The starting design is a 64-residue helical minibinder, modelled against a flavodoxin-like protein from Kosmotoga.

Target sequence: MKILILYSSKTGTTEKCARLLSKYLKSENSVVDLAKAGEVNPNEFDGIILGSCIRVGRIPGNVKKFVEKNLELLKKKRLGVFLCMGETQDRFEEYLSNNFSKDFLDSCVAKGYFGGEFNFDKMGFIVRKVIKKMSEGREYPSIKVENIRKFAEDFERGS

Starting binder: SREEVEADARGLIADLEKYAKTPRKRRLIREQREALRAGDDERLINAAAEMNLDPELYSMFVER

Co-folded model of the target and the binder:
């Protein structure tokens, strides 16, 4: 099985998750930024995994347009989707249903909540202080590495 | 530097203003701007943090 991982990332966390997923997959795979998807032919792949970030409850417009334009092709492939998001896992199914059609989601053999992270190194002084003040009494978001491993297993299981 | 701090603050205020849909949030945006003009970083940080009690707004910083 030959797998294409397409991701859309704004601050790099979704890309990091896509590259971790690539390492856990046993199958030959390619990690490609969705903005450069025109440089690959999806028909050359047996599996397609789409990775997206969430910002204020929404996936990026380019992800939405890609799915809408390519739905029939995607349905013919072994299909998976993952989200990188700051909210807790109990909101994951809600965000999937709000952003993707039932037709798309029903075609997915794996759906992954990969979590998120703060990129403090890319934040200025004021933003860091605001986040630290807001986070008093709760845990910071984190990348869910075990969920990435589980996704890889589920995607490759019985293929 | 002080210039970097003020630029960071202006960027934050601009991002938060996009989501200031209630009179309370609009007042908190004004307070942030006043604090910035006064060089009062603590006042600015407190007003911005108070605004982000909304869980969806808090998550905005996770995905930068």
């Amino acid at each position: 099985m030959k797998i294409l991982i397409l991701y859309s990332s704004k601050t790099g966390t979704t890309e990091k998750c896509a590259r971790l997923l690539s390492k856990y997959l046993k199958s030959e795979n390619s990690v490609v930024d969705l903005a450069k998807a025109g440089e690959v032919n999806p028909n050359e792949f047996d599996g397609i995994i789409l990775g997206s970030c969430i910002r204020v409850g929404r996936i990026p417009g380019n992800v939405k347009k890609f799915v809408e334009k390519n739905l029939e092709l995607l349905k013919k492939k072994r299909l998976g989707v993952f989200l990188c998001m700051g909210e807790t896992q109990d909101r994951f199914e809600e965000y999937l249903s709000n952003n993707f059609s039932k037709d798309f989601l029903d075609s997915c053999v794996a759906k992954g909540y990969f979590g998120g992270e703060f990129n403090f190194d890319k934040m200025g002084f004021i933003v860091r202080k605001v986040i630290k003040k807001m986070s008093e009494g709760r845990e910071y978001p984190s990348i869910k590495v075990e969920n990435i491993r589980k996704f890889a297993e589920d995607f490759e299981r019985g293929s | 530097s002080r210039e970097e701090v003020e630029a960071d603050a202006r960027g934050l205020i601009a991002d938060l203003e996009k989501y200031a849909k209630t009179p309370r949030k609009r007042r908190l945006i004004r307070e942030q701007r006043e604090a910035l003009r006064a060089g009062d970083d603590e006042r600015l940080i407190n007003a911005a943090a108070e605004m982000n009690l909304d869980p969806e707004l808090y998550s905005m910083f996770v995905e930068r």

The binder's first and third helices lie against a largely hydrophobic target helix bearing Ile126, Val127, Val130 and Met134. Its fourth helix and tail reach past the target's Phe118 toward the loops around Gly86 and Thr11.

All structures and outcomes here come from a prediction model, and none is measured. Each trial edits the parent sequence, meaning the best binder so far.

## Position 61

What does Phe61→Leu do to a ring that rests on the target's Phe118, Val127 and Ile131? Predicted affinity is about the same, and the parent sequence stays. Leucine keeps target Ile131 and picks up Met134 while losing the other two, so a smaller hydrophobic group seems to serve here.

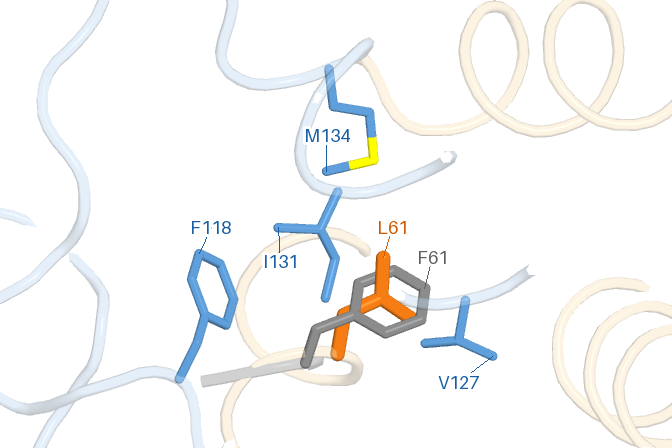
Phe61→Leu beside target Phe118, Val127, Ile131 and Met134, with the old side chain gray, the new one orange and target residues blue. In every panel, a dashed line is a polar contact in that particular model; the text follows the consensus of the predictions, so the two can differ.

## Positions 59 and 63

Binder Ser59 touches target Gly86 and hydrogen-bonds to Glu87, while binder Glu63 only grazes target Thr11. How does Ser59→Ala/Glu63→Gln fare? It ranks level with the parent sequence and is not kept. Alanine gives up the hydrogen bond, while glutamine bonds to target Thr11 and, through its backbone, to Thr13 and Glu117. Loss and gain may cancel.

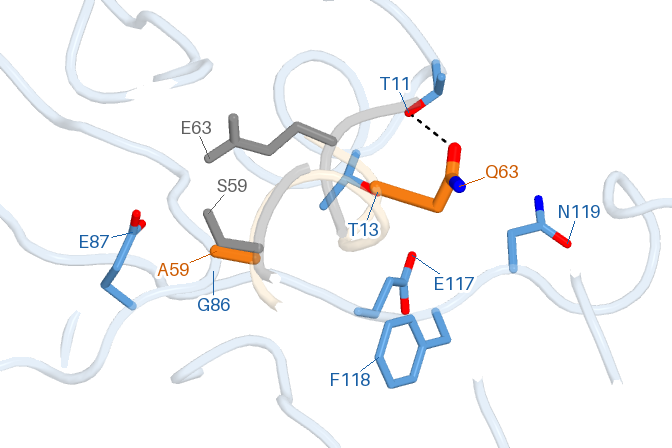
Ser59→Ala/Glu63→Gln near target Thr11, Thr13, Gly86, Glu87 and Glu117.

## Position 45

What happens with Ile45→Leu, where the binder meets target Ile126, Lys129 and Val130? Predicted affinity decreases, so the edit is dropped. Leucine loses target Ile126, although binder Leu44 now touches it. The two side chains are isomers, which suggests that isoleucine's branching near the backbone fits this surface better.

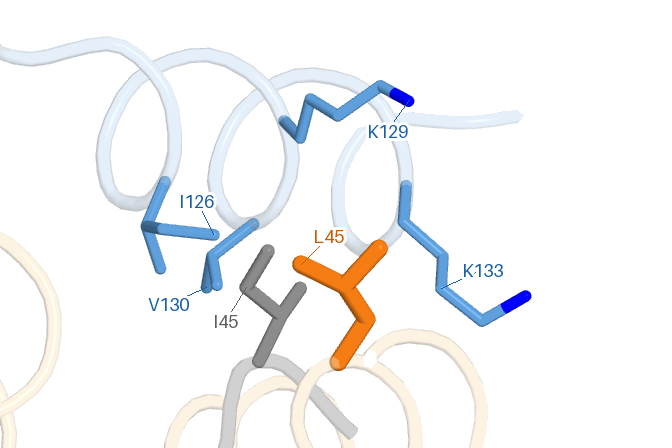
Ile45→Leu beside target Ile126, Lys129 and Val130.

## Positions 8 and 62

Binder Asp8 hydrogen-bonds to the backbone of target Phe125, Ile126 and Val127, and binder Val62 nestles among target Gly86, Gly116, Glu117, Phe118 and Pro141. What comes of Asp8→Met/Val62→Ile? The pair is predicted to bind worse and is set aside.

Methionine touches only target Gly124, and isoleucine loses Gly116 and Glu117. Aspartate is well suited to capping the exposed backbone NH groups at the start of a helix, so losing that cap is a plausible cost, though either edit could contribute.

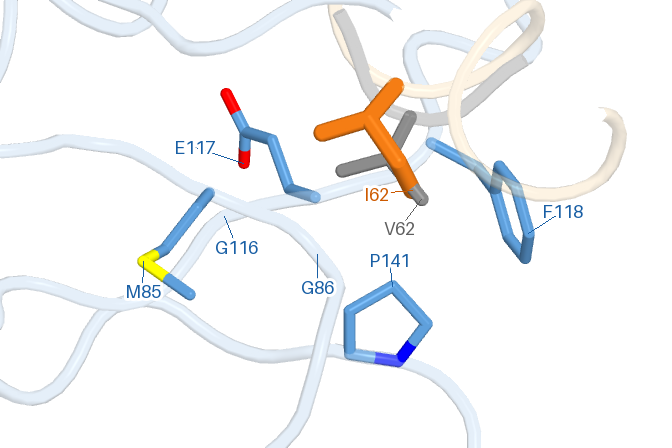
Val62→Ile among target Gly86, Gly116, Glu117, Phe118 and Pro141.

## Positions 48 and 61

What of Ala48→Gly/Phe61→Asp, which replaces a methyl group on target Val130 and the ring on Phe118, Val127 and Ile131? The variant is far less likely to bind, by the model, and is discarded. With no reliable pose, the reason is an inference: aspartate brings charge to a greasy patch, and glycine removes a contact and may loosen the helix.

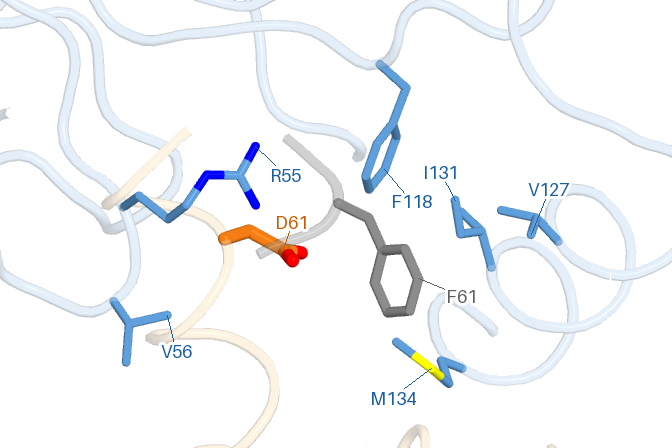
Phe61→Asp, overlaid on the parent's pose, near target Phe118, Val127 and Ile131.

## Positions 5 and 49

Binder Val5 lies on target Phe125 and Ile126, and binder Ala49 on target Lys133. What does Val5→Ile/Ala49→Val bring? Predicted affinity holds steady, and the parent sequence remains. Isoleucine keeps the same partners, and valine adds target Val130 and Met134. There seems to be room for a little more bulk, but no evident reward.

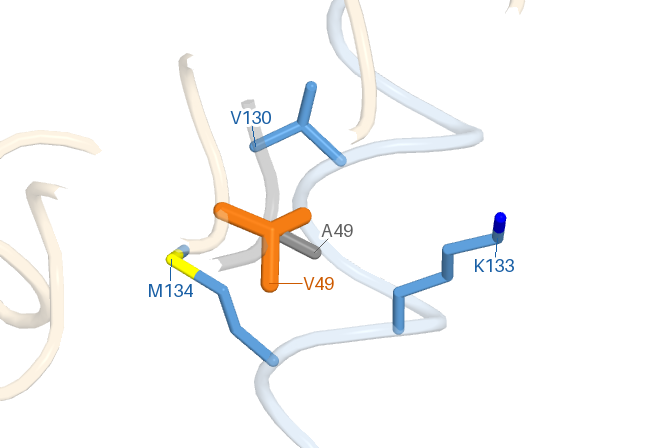
Ala49→Val beside target Val130, Lys133 and Met134.

## Positions 8 and 49

How does Asp8→Arg/Ala49→Leu turn out, replacing the helix cap and the small contact with target Lys133? It ranks far lower, has no dependable pose and is dropped. Arginine cannot accept hydrogen bonds from the target backbone as aspartate does, and leucine may crowd the interface. Their effects cannot be separated.

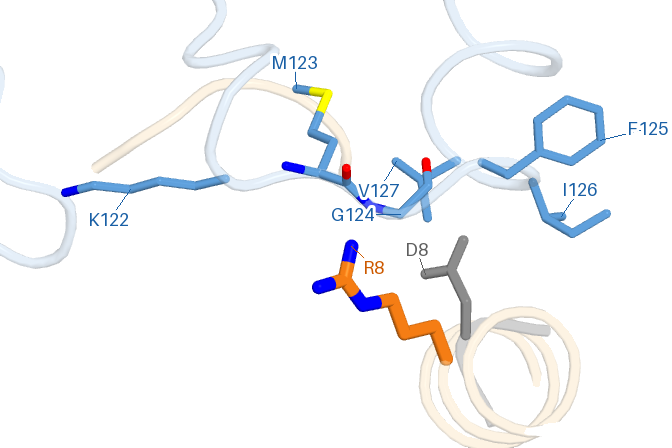
Asp8→Arg, overlaid on the parent's pose, near target Gly124, Phe125, Ile126 and Val127.

## Position 48

What does Ala48→Lys do on its own, at the contact with target Val130? Predicted affinity decreases sharply, and alanine stays. The model cannot place this variant with confidence. A long, charged side chain probably has nowhere to go where the two helices lie close together.

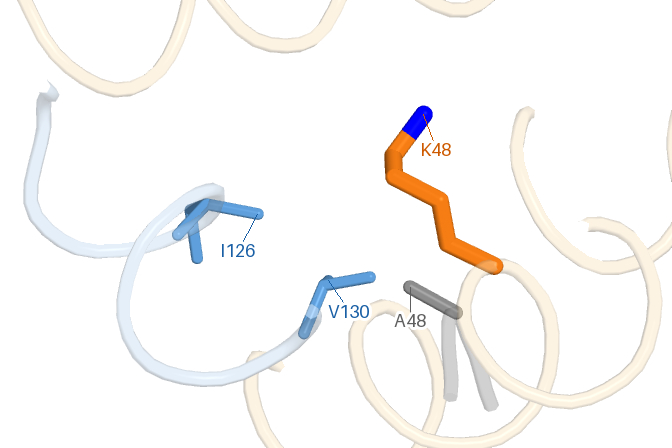
Ala48→Lys near target Ile126 and Val130.

## Position 59

What follows from Ser59→Tyr, given serine's contact with target Gly86 and hydrogen bond to Glu87? The variant is predicted to bind better and becomes the parent sequence.

Tyrosine touches both residues without that hydrogen bond, which is evidently dispensable. Elsewhere, binder Tyr58 reaches target Ile131 and binder Glu63 bonds to target Thr11. The gain may reflect a subtle reseating of this end of the binder more than the ring itself.

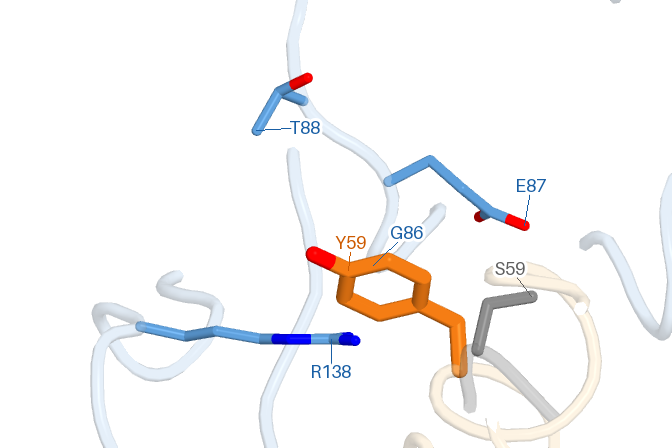
Ser59→Tyr beside target Gly86 and Glu87.

## Positions 41 and 63

Binder Asp41 touches target Ile126. Binder Glu63 now bonds to target Thr11 and the Glu117 backbone, and forms a salt bridge with Lys122. How does Asp41→Glu/Glu63→Phe compare? It ranks lower and is not carried forward.

Glu41 gains a salt bridge to target Lys129. Phe63 lies against target Thr11, Asn119, Lys122 and Met123, but loses the Thr11 hydrogen bond and the salt bridge. That mostly polar site may prefer a polar partner, though neither edit is tested alone.

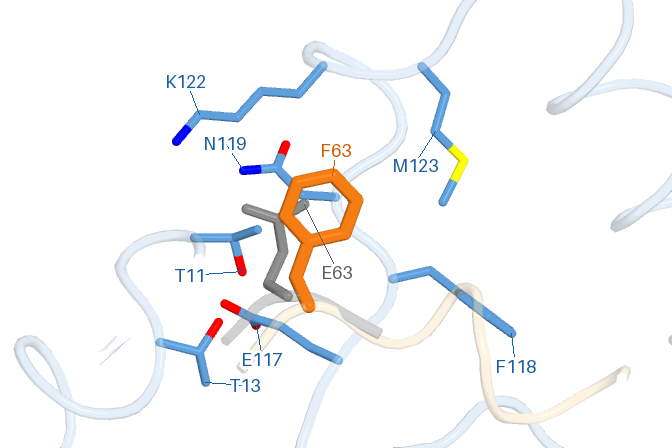
Glu63→Phe among target Thr11, Asn119, Lys122 and Met123.

## Positions 51 and 56

Binder Met51 has no lasting target contact, while binder Glu56 touches target Val56 and hydrogen-bonds to Tyr95. What is the effect of Met51→Phe/Glu56→Gly? The ranking hardly moves, so the parent sequence stands. Phe51 also stays off the target, and Gly56 only brushes target Val56 and Glu87. Binder Leu57 now meets target Val56, perhaps making up for the lost side chain.

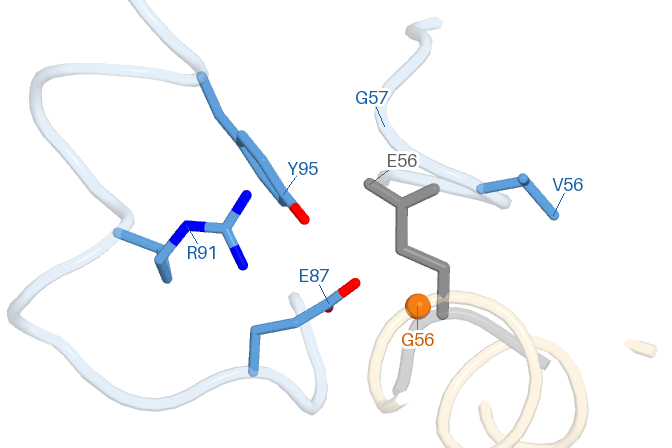
Glu56→Gly near target Val56, Glu87 and Tyr95.

## Positions 41 and 56

And Asp41→Asn/Glu56→Val, which removes the acid beside target Ile126 and the one bonded to target Tyr95? This pair is predicted to bind far worse, yields no trustworthy pose and is discarded. Glycine was tolerated at binder position 56, so lost glutamate contacts are an unlikely full explanation. Valine may strain the loop, or the asparagine may be responsible.

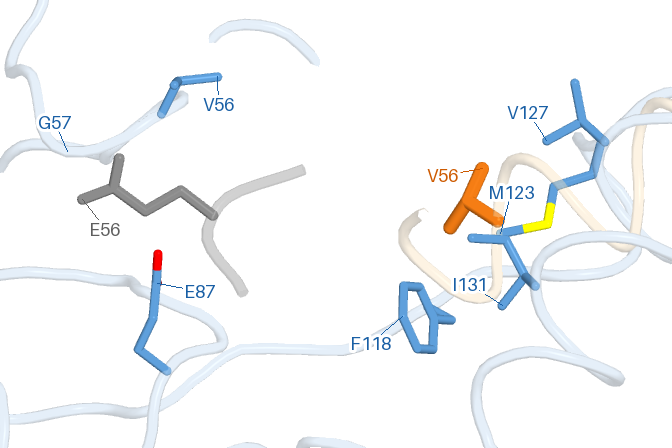
Glu56→Val, overlaid on the parent's pose, near target Val56, Gly57 and Glu87.

## Positions 38 and 59

Binder Ala38 makes no steady contact with the target, and binder Tyr59 rests on target Gly86 and Glu87. What does Ala38→Arg/Tyr59→Asp do? Predicted affinity increases, and both edits enter the parent sequence.

Arg38 stays clear of the target. Asp59 shifts to target Ile54 and Val56, and binder Leu57 joins it on Val56. Since residues as unlike as tyrosine and aspartate both appear in improved designs, local positioning may matter more than one particular chemistry. The contacts do not settle which edit helps.

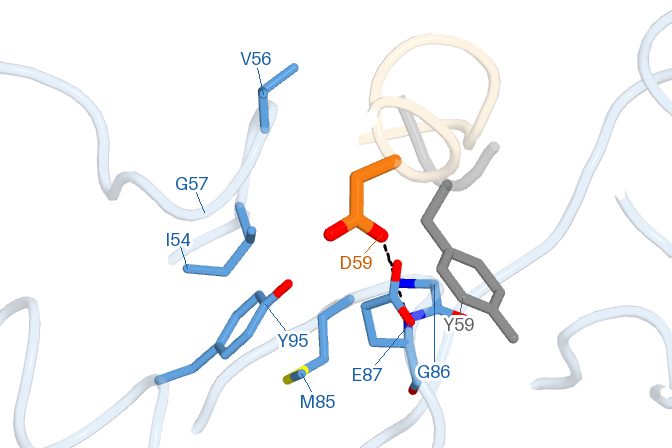
Tyr59→Asp among target Ile54, Val56, Gly86 and Glu87.

## Positions 52 and 56

Binder Asn52 touches target Met134. Binder Glu56 now forms a salt bridge with target Arg91, close to the like-charged Glu87. What comes of Asn52→Ala/Glu56→Ala? The variant ranks far lower and is left behind.

Ala52 scarcely reaches target Met134, and Ala56 trades the salt bridge for a backbone hydrogen bond and packing with target Val56. An earlier parent managed with glycine at 56, so Asn52 may matter, perhaps by shaping the loop, but this pair cannot show it.

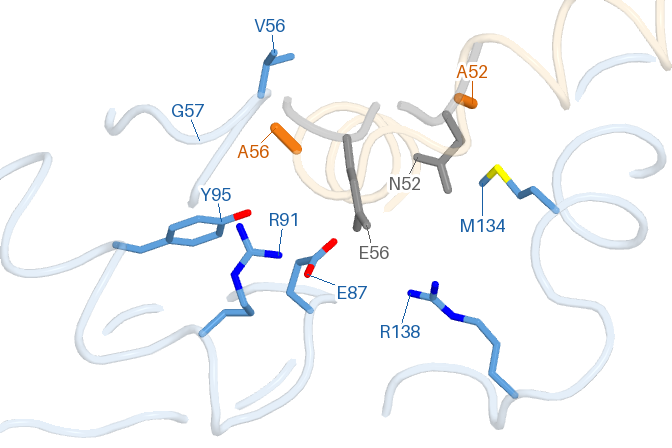
Asn52→Ala/Glu56→Ala near target Val56, Glu87, Arg91 and Met134.

## Positions 58 and 64

Binder Tyr58 lies among target Phe118, Met134, Arg138 and Pro141 and hydrogen-bonds to Ser135. Binder Arg64 bonds through its backbone to the target's Ser9–Gly12 loop and touches Lys10, Cys53 and Arg55. How does Tyr58→Ala/Arg64→Gln fare? By the model it is much less likely to bind, with no convincing pose, and it is dropped. Glutamine could in principle keep the backbone bonds, making the missing tyrosine ring the likelier cause.

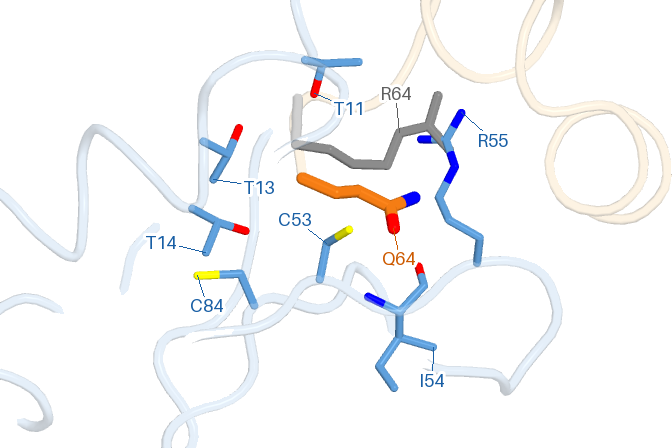
Arg64→Gln near target Thr11, Cys53 and Arg55.

## Positions 52 and 58

What about Asn52→Phe/Tyr58→Val, changing the loop contact with target Met134 and the ring bonded to Ser135? Predicted affinity decreases, and the parent sequence is retained. Each new side chain touches only target Met134. Valine loses the hydrogen bond and the rest of tyrosine's pocket, which again suggests a need for reach at binder position 58, though Phe52 may share the blame.

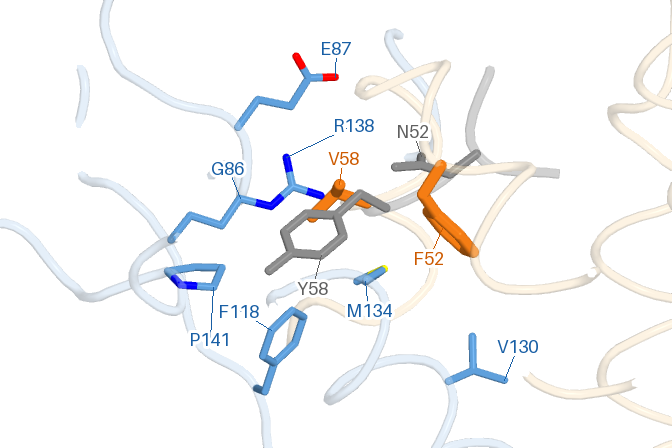
Asn52→Phe/Tyr58→Val near target Phe118, Met134, Arg138 and Pro141.

## Positions 48 and 49

What does Ala48→Ile/Ala49→Met do where two alanines face target Val130 and Lys133? It is predicted to bind much worse and is not kept. Both contacts persist, and methionine adds target Met134, but binder Asp8 loses its backbone bonds to target Phe125 and Ile126. The added bulk may wedge the helices apart and disturb the cap.

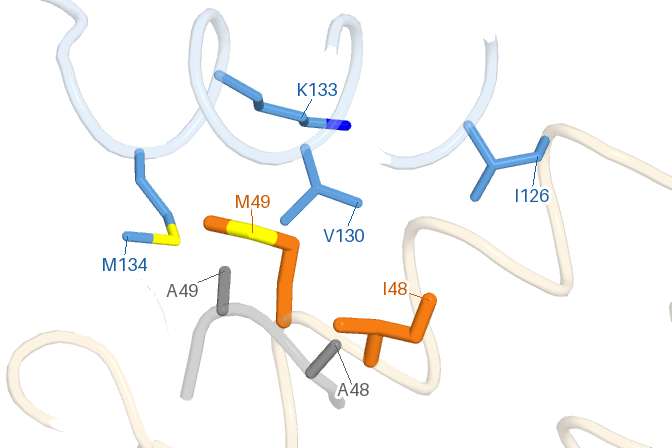
Ala48→Ile/Ala49→Met beside target Val130, Lys133 and Met134.

## What this target wants

The best design carries Ala38→Arg/Ser59→Asp relative to the start. It ranks far higher, and its predicted interface is confident.

Final binder: SREEVEADARGLIADLEKYAKTPRKRRLIREQREALRRGDDERLINAAAEMNLDPELYDMFVER

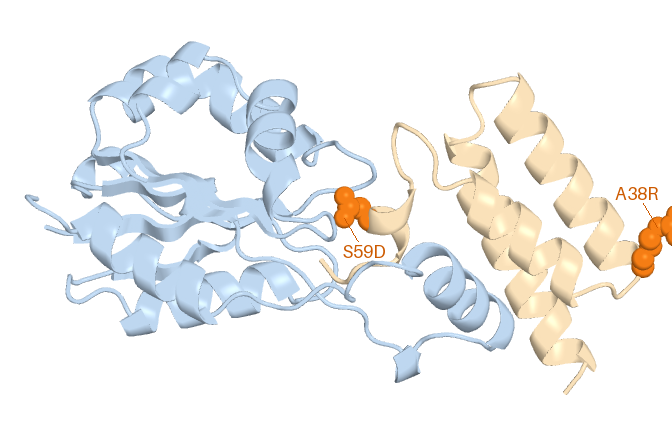
The final complex, with the target pale blue, the binder pale orange and side chains that differ from the start as orange spheres.

Along the target's hydrophobic helix, the predictions favor a close fit: binder Asp8 capping the backbone, Ile45 on target Ile126 and Val130, and a small alanine at binder position 48. Binder position 49 tolerates alanine or valine. Around target Phe118, they favor the binder's long aromatic Tyr58, a hydrophobic phenylalanine or leucine at 61, and the compact Val62.

At the target's loops, the model prefers a polar glutamate or glutamine at binder position 63, while binder Arg64 supplies backbone hydrogen bonds. Binder position 59 offers room to improve, with tyrosine or, alongside Arg38, aspartate. Binder Asp41, Asn52 and Glu56 are reasonable to keep, though their separate roles are unresolved.

The predictions argue against replacing the Asp8 cap, shrinking Tyr58, crowding binder positions 48 and 49, or putting charge against the hydrophobic patch. Much of that evidence comes from paired edits, and the clearest single-edit warnings are Ala48→Lys and Ile45→Leu.